A nanobody against a Demosthenesvirus tail assembly chaperone

The target was a tail assembly chaperone from Demosthenesvirus, possibly a single domain of the protein. Its site combined a helical face with a neighboring strand and loop. Every structure and every verdict on binding here came from computation, with no experiment behind it.

Target sequence: MSFHSTTRPQWLDEALEFITLEMTALDQNHPDPLVGDYRVDAHPFETEPTIGFYVKVQKLSSSNEWDDISRFMETVVKHDSTSKLGDIAAALYDNAQESR

Starting nanobody: QVQLVETGGGLVQPGGSLKLSCAASGSDLRDYINGWYRQAPGKQRELVATMFTSGSTRSEDSVKGRFTISRDNAKNTVYLQMNSLKPEDTAVYYCNAITIDDGVQSYWGQGTQVTVSS

Folding the sequences together gives this model.
Amino acid sequence: MSFHSTTRPQWLDEALEFITLEMTALDQNHPDPLVGDYRVDAHPFETEPTIGFYVKVQKLSSSNEWDDISRFMETVVKHDSTSKLGDIAAALYDNAQESR
Amino acid sequence: QVQLVETGGGLVQPGGSLKLSCAASGSDLRDYINGWYRQAPGKQRELVATMFTSGSTRSEDSVKGRFTISRDNAKNTVYLQMNSLKPEDTAVYYCNAITIDDGVQSYWGQGTQVTVSS
């Protein structure tokens, strides 16, 4: 039996930063923006032979708690292309707008 | 809070080069995700290059091999080196800086016009 590492790989951190960057650009162009109290959070998963991550958008509530406002986007992402991350960001943003 | 000022835009012939600068004041850009975007008239703003907080970079497929983002930490300035310019690169170019501390905060420059015309 082996322990799974909890250390987040650099590609996951960069994917999250990219998704955050793209969501911010979408918000800049939106007529009803989400305002600046959101964050993007993700959790890697490893299920043979699949590697990927779950992503959620959270908003800081009036009680200073991070509440989920967008549904998980379950995605299998290997050595990624930026077009897939852009599609993920757009889907997350649309879901967050619908759920607010 | 950070203020960003883009410079270096202008008119250039196809095949030419430009280097854009994004000078920051108020905060150290190393603490931010940095992006270069462009927006042509009637189109949505499009990401062209990213510098992650790790210092790693990525250029988008439409400009890969031609555009390179870089940073001079001593000058607190992010650059976009643009080579082999094409008419379809004509746009206003914006830099941004995003912090994820205590929520997502974004800062944008006012943009610099790049025109590639034969």

Numbering runs sequentially along each chain, without an antibody scheme, and every swap belongs to the binder.

The target's helical face mixed acidic E14 and E17 with nonpolar F18, L21 and A25. The nanobody's CDR2 met the acidic end, while framework residues Y37, L47 and W108 covered the stretch from target F18 to Q28. In CDR3, V104 made backbone hydrogen bonds with target G36 and Y38.

The first candidate carried I100M and S106A, in CDR3. I100 had rested against target T20, and S106 against target T24. The pair was predicted to stabilize the complex and became the best design so far. M100 reached target L16 as well as T20, A106 stayed on T24, and binder V104 gained target R39, although binder R58 lost a salt bridge to target D80. Methionine's longer, flexible chain may have covered more of the helix, but neither swap was tested alone.

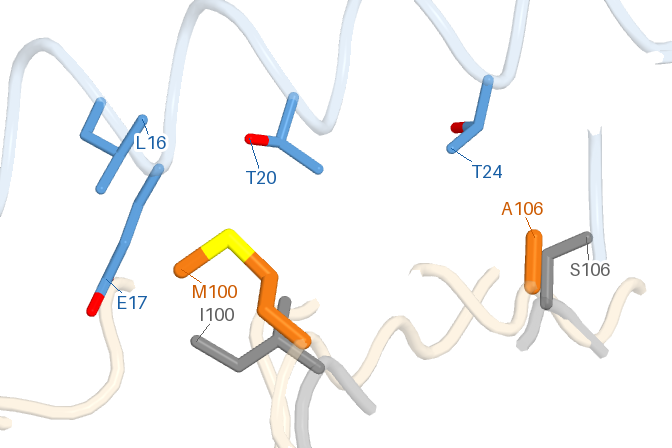
I100M and S106A beside target L16, E17, T20 and T24, with old side chains gray, new ones orange and target residues blue. The close-ups each come from a single predicted structure, whose polar contacts are dashed; the description keeps to bonds found in a majority of the models.

The next candidate added I33N, F52V, R58Q and Q105T. I33, in CDR1, had touched target E17 and L21, and F52, in CDR2, had lain across target E14, E17 and F18. R58, also in CDR2, had met target F18 and hydrogen-bonded to D80 and T82, while Q105 only grazed the target. The result was computed to be highly unfavorable, with no reliable pose. Shortening both F52 and R58 may have left target F18 poorly covered.

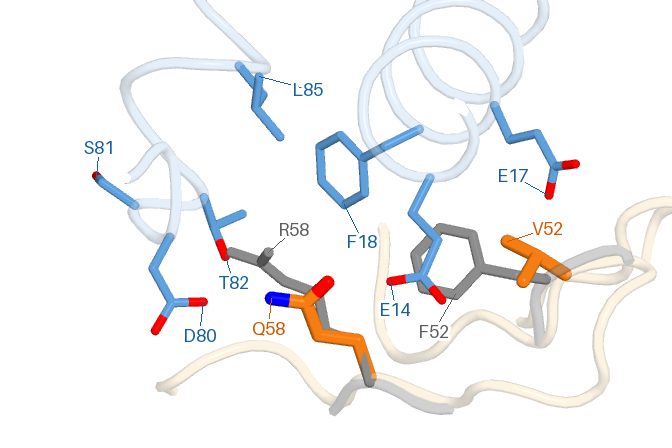
R58Q and F52V, overlaid on the earlier pose, near target E14, E17, F18 and T82.

T53Y, M100F, V104H and A106S followed. T53, in CDR2, had hydrogen-bonded to target E17 through both backbone and side chain. M100 had touched target L16 and T20, V104 target T20, Y38 and R39, and A106 target T24. This candidate was expected to be a much weaker binder and could not be placed with confidence. The starting design had accommodated S106, so the three new rings were likelier culprits.

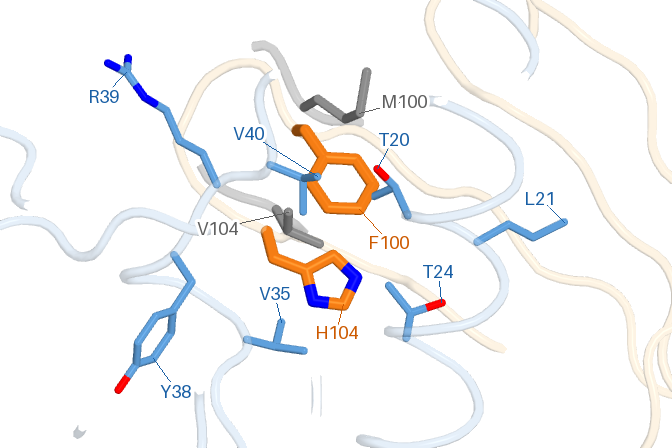
V104H and M100F, overlaid on the earlier pose, near target T20, Y38 and R39.

Another candidate combined F52L, T53I, S56Q and A106V. F52 and T53 had shared target E17, S56 had hydrogen-bonded to target Q10 and E14, and A106 had sat on target T24. The modelled interface deteriorated sharply. L52 fell short of target F18, I53 kept only the backbone hydrogen bond to E17, and Q56 merely brushed E14. Binder Y37 also lost its hold on target L21. New contacts from V106 to target V35, and from the framework to target Q28 and N29, apparently could not replace an aromatic ring and two well-placed hydroxyls.

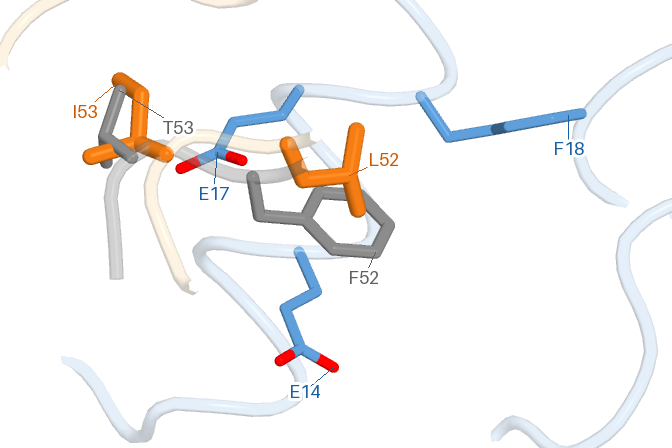
F52L and T53I beside target E14, E17 and F18.

F52K, S56Y, I98W and Q105V came next. They altered the CDR2 contacts around target E14, the CDR3 residue lying on target L21 and T24, and the marginal Q105. The candidate underperformed badly in silico and yielded no dependable pose. Lysine might have complemented the glutamates, but it lacks a flat face for target F18, and tryptophan may have been too large at 98.

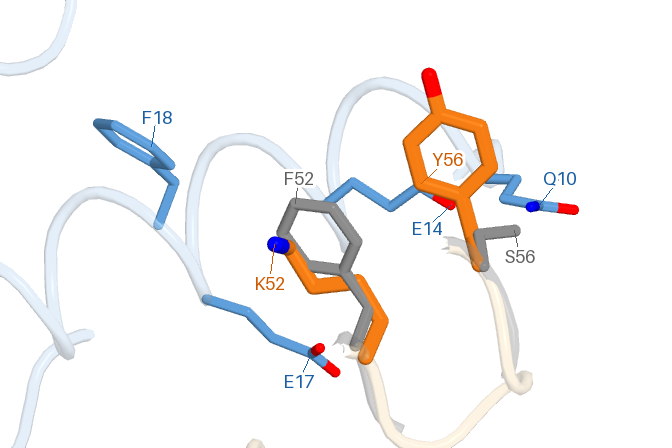
F52K and S56Y, overlaid on the earlier pose, near target Q10, E14, E17 and F18.

I33L and G35Q were confined to CDR1, where I33 had touched target E17 and L21 and G35 had just skimmed L21. They were predicted to destabilize the complex severely, leaving its arrangement uncertain. Glycine has no side chain, so glutamine may have filled space that target L21 needed.

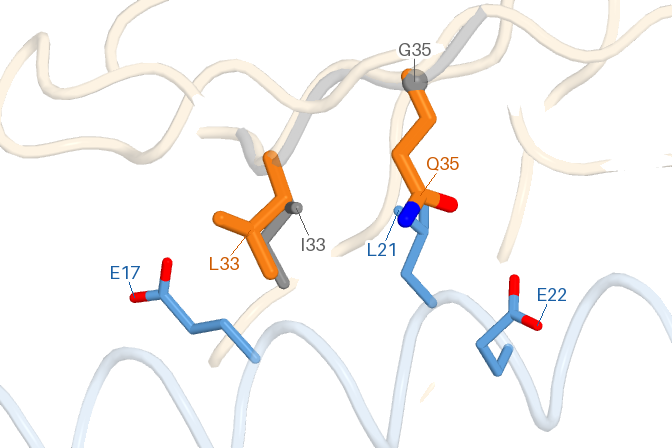
I33L and G35Q, overlaid on the earlier pose, near target E17, L21 and E22.

The following candidate carried G35N, F52H, D102Y and G103Y. G35 had bordered target L21, and F52 had covered target F18. In CDR3, D102 had no lasting contact, and G103 only grazed target Y38, R39 and W66. The combination was computed to be very unfavorable. Without a trustworthy pose, changes over the helix could not be separated from those in CDR3.

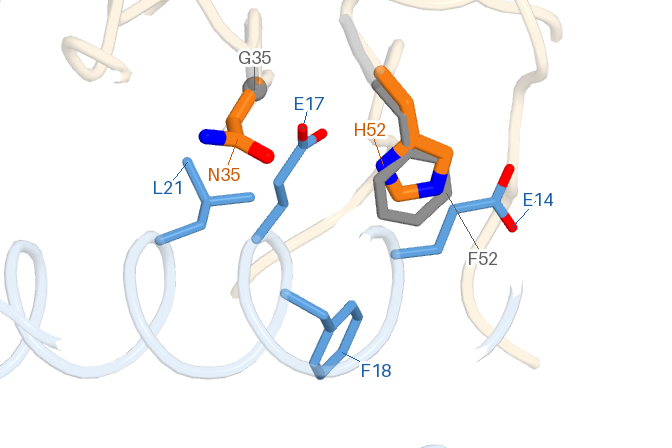
F52H and G35N, overlaid on the earlier pose, near target E14, E17, F18 and L21.

F52W, I98M, G103I and Q105W changed the residues on target F18 and L21, along with two at the fringe of the strand. A far weaker binder was expected, and no clear pose emerged. Tryptophan kept position 52 aromatic, but the added bulk there or in CDR3 may have spoiled the fit.

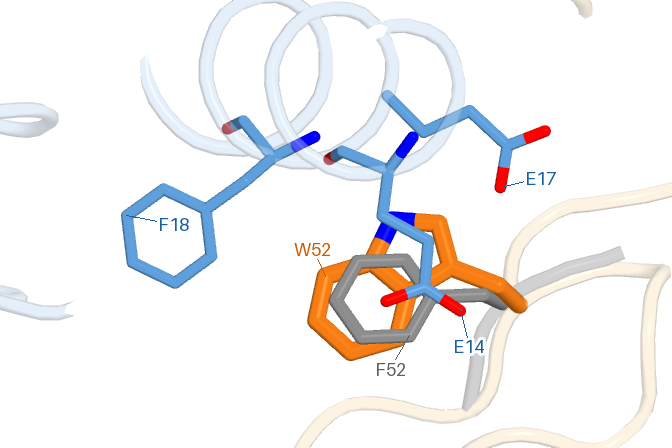
F52W, overlaid on the earlier pose, near target E14, E17 and F18.

F52P and R58K replaced two residues that had both touched target F18, with R58 also bonding to the loop at target D80 and T82. This candidate fell far behind in silico and had no convincing placement. Proline removes the aromatic ring and may distort CDR2, while lysine keeps the charge but lacks arginine's broad hydrogen-bonding tip.

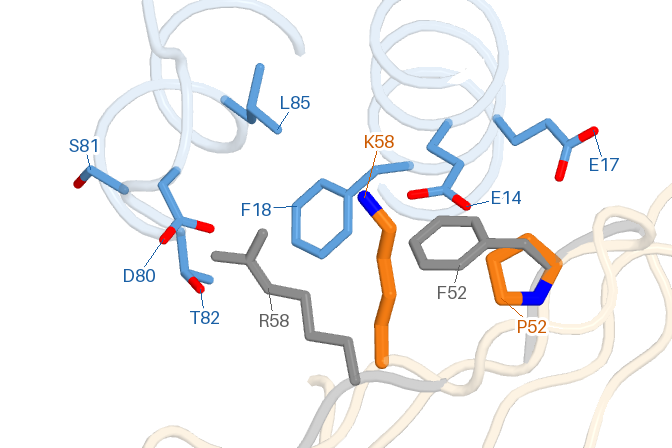
R58K and F52P, overlaid on the earlier pose, near target F18, D80 and T82.

Next were I33M, G35D, S56D and N96D. I33 had contacted target E17 and L21, G35 and N96 had lightly touched L21, and S56 had bonded to target Q10 and E14. The swaps were predicted to destabilize the complex greatly, and the pose was unresolved. Aspartates beside a leucine and a glutamate plausibly brought both buried charge and repulsion.

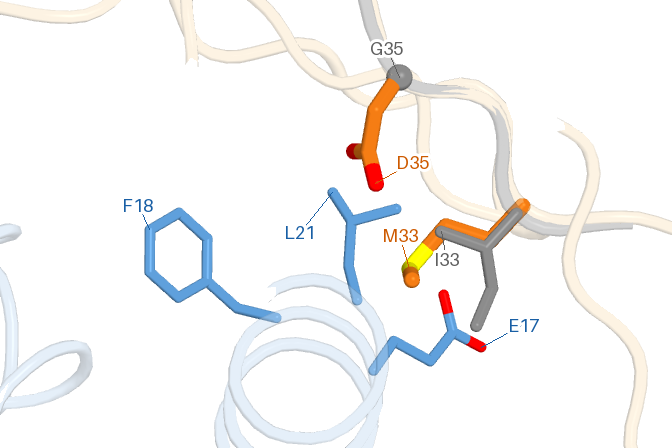
I33M and G35D, overlaid on the earlier pose, near target E17, F18 and L21.

I33F, F52P, S56R and G103S altered three residues facing the target's acidic patch at E14 and E17, plus the glycine near its strand. The candidate underperformed in silico and took up a different pose. F33 now met target M73 and T75, and R56 met target A91, while P52 and S103 had no persistent partner. The move suggested that the altered CDR1 and CDR2 no longer matched the helix.

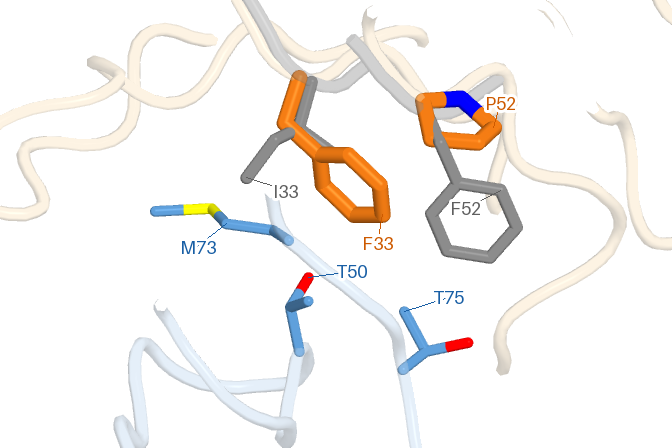
I33F and F52P with target T50, M73 and T75, the old binder overlaid on the new pose.

G35Y, T53H, R58S and I98L were then tried together. G35 and I98 had adjoined target L21, T53 had bonded to target E17, and R58 to the target's loop. They were computed to be strongly unfavorable, and the modelled pose was unreliable. Tyrosine may have crowded L21, and serine was probably too short to reach the loop.

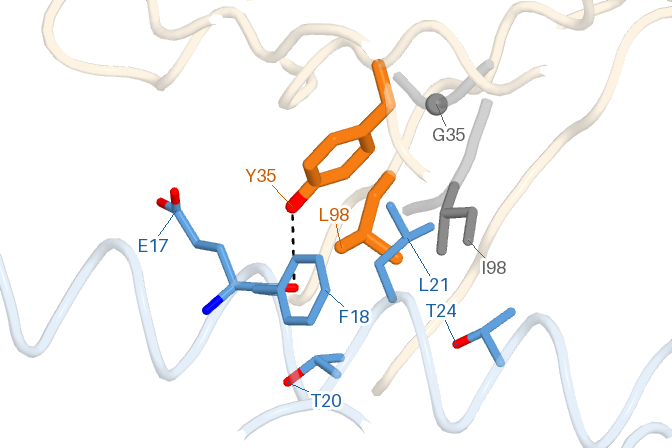
I98L and G35Y beside target E17, F18, T20, L21 and T24.

A further candidate carried T50K, S54T, S56Y and D102E. In CDR2, T50 had rested on target L21, and both serines had hydrogen-bonded to target E14, whereas D102 had no steady partner. It was expected to be a much weaker binder, with no assured pose. A charge against L21, or disturbed hydroxyls at E14, could have accounted for this.

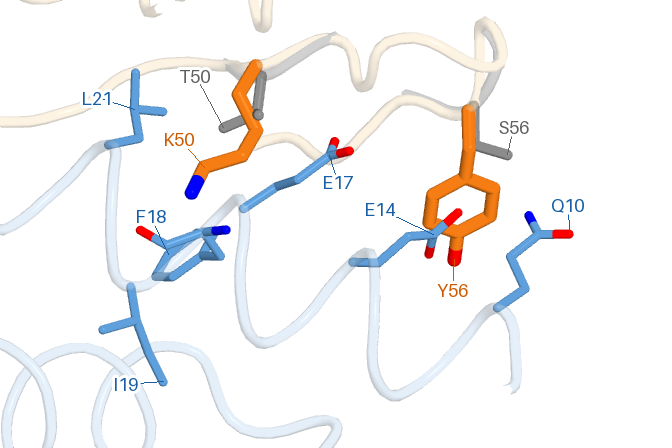
S56Y and T50K, overlaid on the earlier pose, near target Q10, E14 and L21.

T50S, F52Y, I98F and A106D ran along the helix, where the old residues had covered target F18, L21 and T24. The modelled interface deteriorated drastically, leaving no credible pose. The CDR2 swaps were chemically mild, but a ring at 98 or a charge against T24 could have been disruptive.

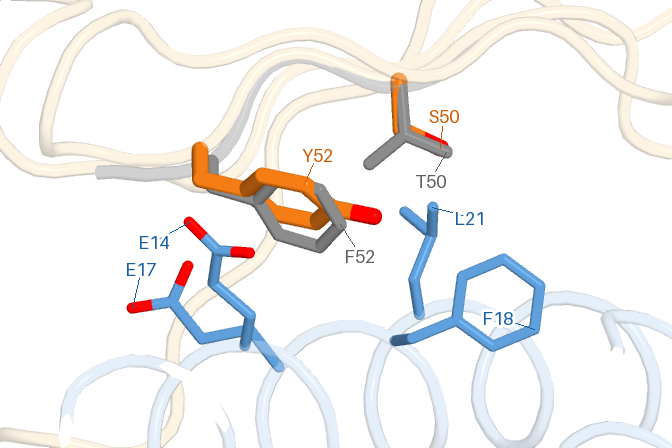
F52Y and T50S, overlaid on the earlier pose, near target E14, E17, F18 and L21.

In T50E, S54Y, I98F and Q105L, the outgoing T50 and I98 had touched target L21, S54 had bonded to target E14, and Q105 had been peripheral. The candidate underperformed by a wide margin in silico and could not be positioned reliably. Charge and bulk around L21 were again possible causes.

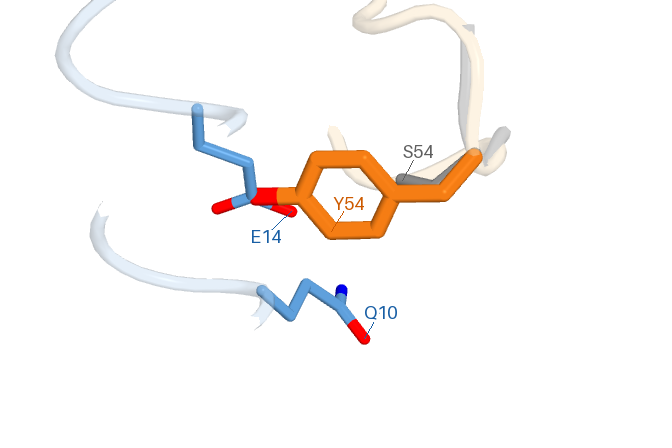
S54Y, overlaid on the earlier pose, near target Q10 and E14.

I33Y, S56K, D102L and V104N followed. I33 and S56 had faced the helix, D102 had been unengaged, and V104 had lain between target T20 and the strand at Y38. The set was predicted to destabilize the complex heavily, and its pose was doubtful. Asparagine favors strand geometry less than valine does, which may have weakened the backbone pairing with target Y38.

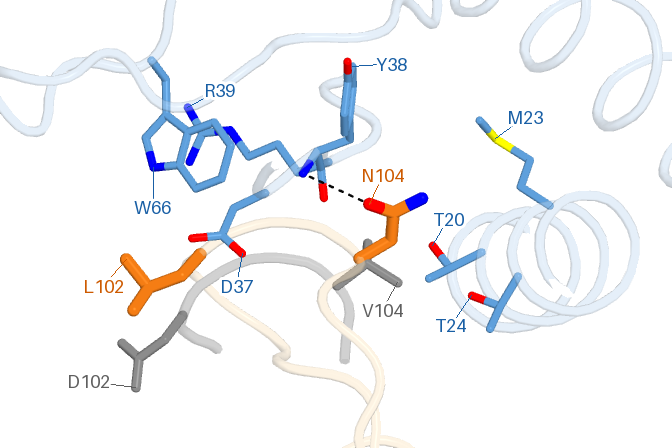
V104N and D102L beside target T20, D37, Y38, R39 and W66.

I33W, F52M, T53I and G103L replaced three residues gathered around target E17 and the glycine near target Y38. The outcome was computed to be deeply unfavorable, with no firm pose. Losing the ring at 52 and the hydroxyl at 53 may have undone the same contacts as in the earlier F52L candidate.

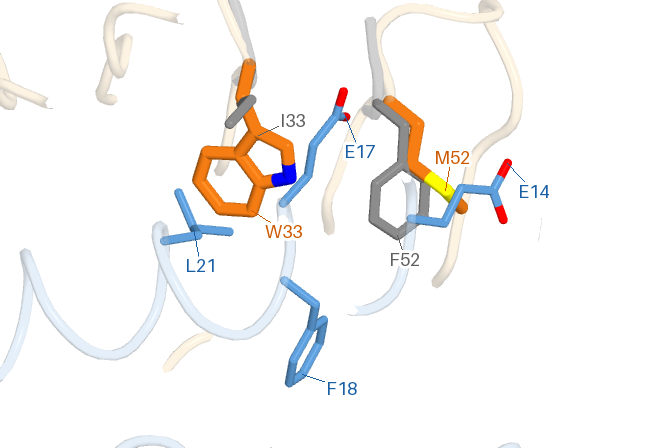
I33W and F52M, overlaid on the earlier pose, near target E14, E17, F18 and L21.

Another candidate combined I33P, I98V, D102Y and G103S. I33 had touched target E17 and L21, and I98 target L21 and T24, while D102 and G103 had made little or no contact. The modelled interface improved, making this the best design so far. P33 and V98 kept their predecessors' partners, Y102 reached target L60 and W66, and S103 met target D37. Binder S54 gained target Q10 and M100 gained target E17, although Y37 and L47 lost packing against target L21, and V104 lost its bond to target G36.

Compact residues seemed to suit the helix, while tyrosine recruited a further nonpolar patch. No swap could be credited alone, and D102Y and G103S had each appeared in a losing combination.

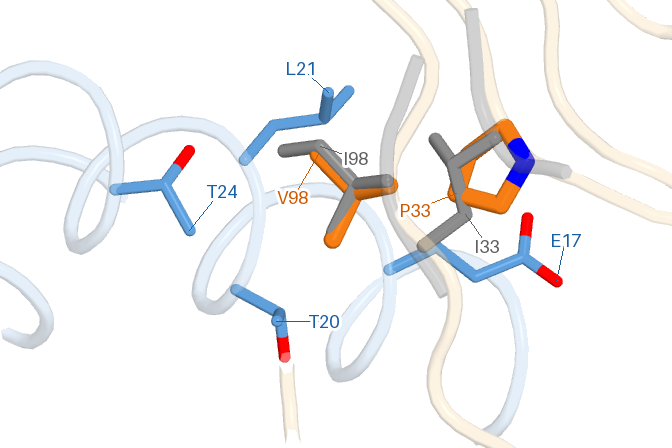
I98V and I33P beside target E17, T20, L21 and T24.

From that design came P33R, N34A, R58T and S103G. P33 had touched target E17 and L21, N34 had grazed L21, R58 had met target F18 and T82, and S103 target D37. The candidate was expected to be a far weaker binder and gave no secure pose. Arginine may have been too large at 33, and threonine too short at 58.

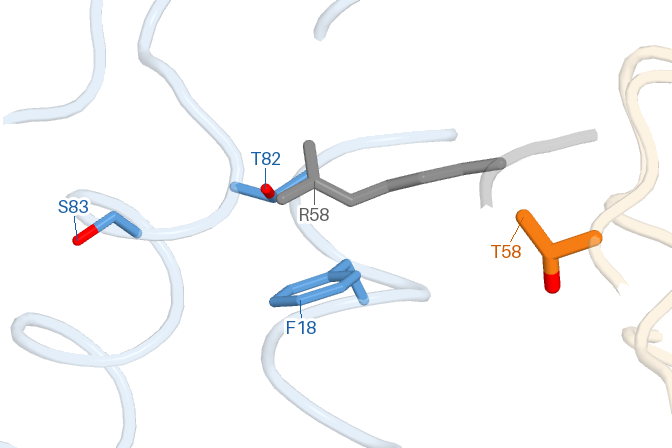
R58T beside target F18, T82 and S83.

The best design overall therefore carried I33P, I98V, I100M, D102Y, G103S and S106A. It far outperformed the starting nanobody in silico, although its predicted interface was only moderately confident.

Final nanobody: QVQLVETGGGLVQPGGSLKLSCAASGSDLRDYPNGWYRQAPGKQRELVATMFTSGSTRSEDSVKGRFTISRDNAKNTVYLQMNSLKPEDTAVYYCNAVTMDYSVQAYWGQGTQVTVSS

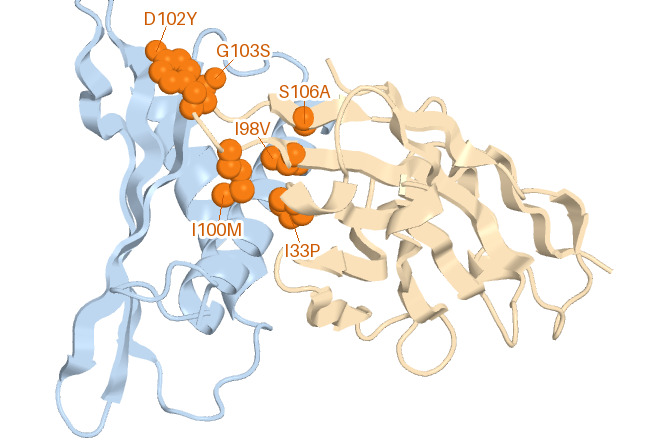
The final complex, with the target pale blue, the binder pale orange and side chains that differ from the start as orange spheres.

For this target, the predictions favored a CDR2 with phenylalanine at 52 over target E14, E17 and F18, small hydroxyl residues at 53, 54 and 56 for the glutamates, and arginine at 58 for target F18 and T82. Around target L21 and T24, they favored compact nonpolar residues at 33, 98 and 106, and glycine at 35. The preferred CDR3 had methionine at 100 along the helix, valine at 104 pairing with target Y38, tyrosine at 102 against target L60 and W66, and serine at 103 beside target D37. Framework Y37, L47 and W108 also carried the interface but were never varied.

Because swaps always came in groups, these preferences remained inferences. The predictions argued against replacing F52, placing bulk or charge around target L21, or trading the CDR2 hydroxyls for larger side chains, even positive ones facing the glutamates.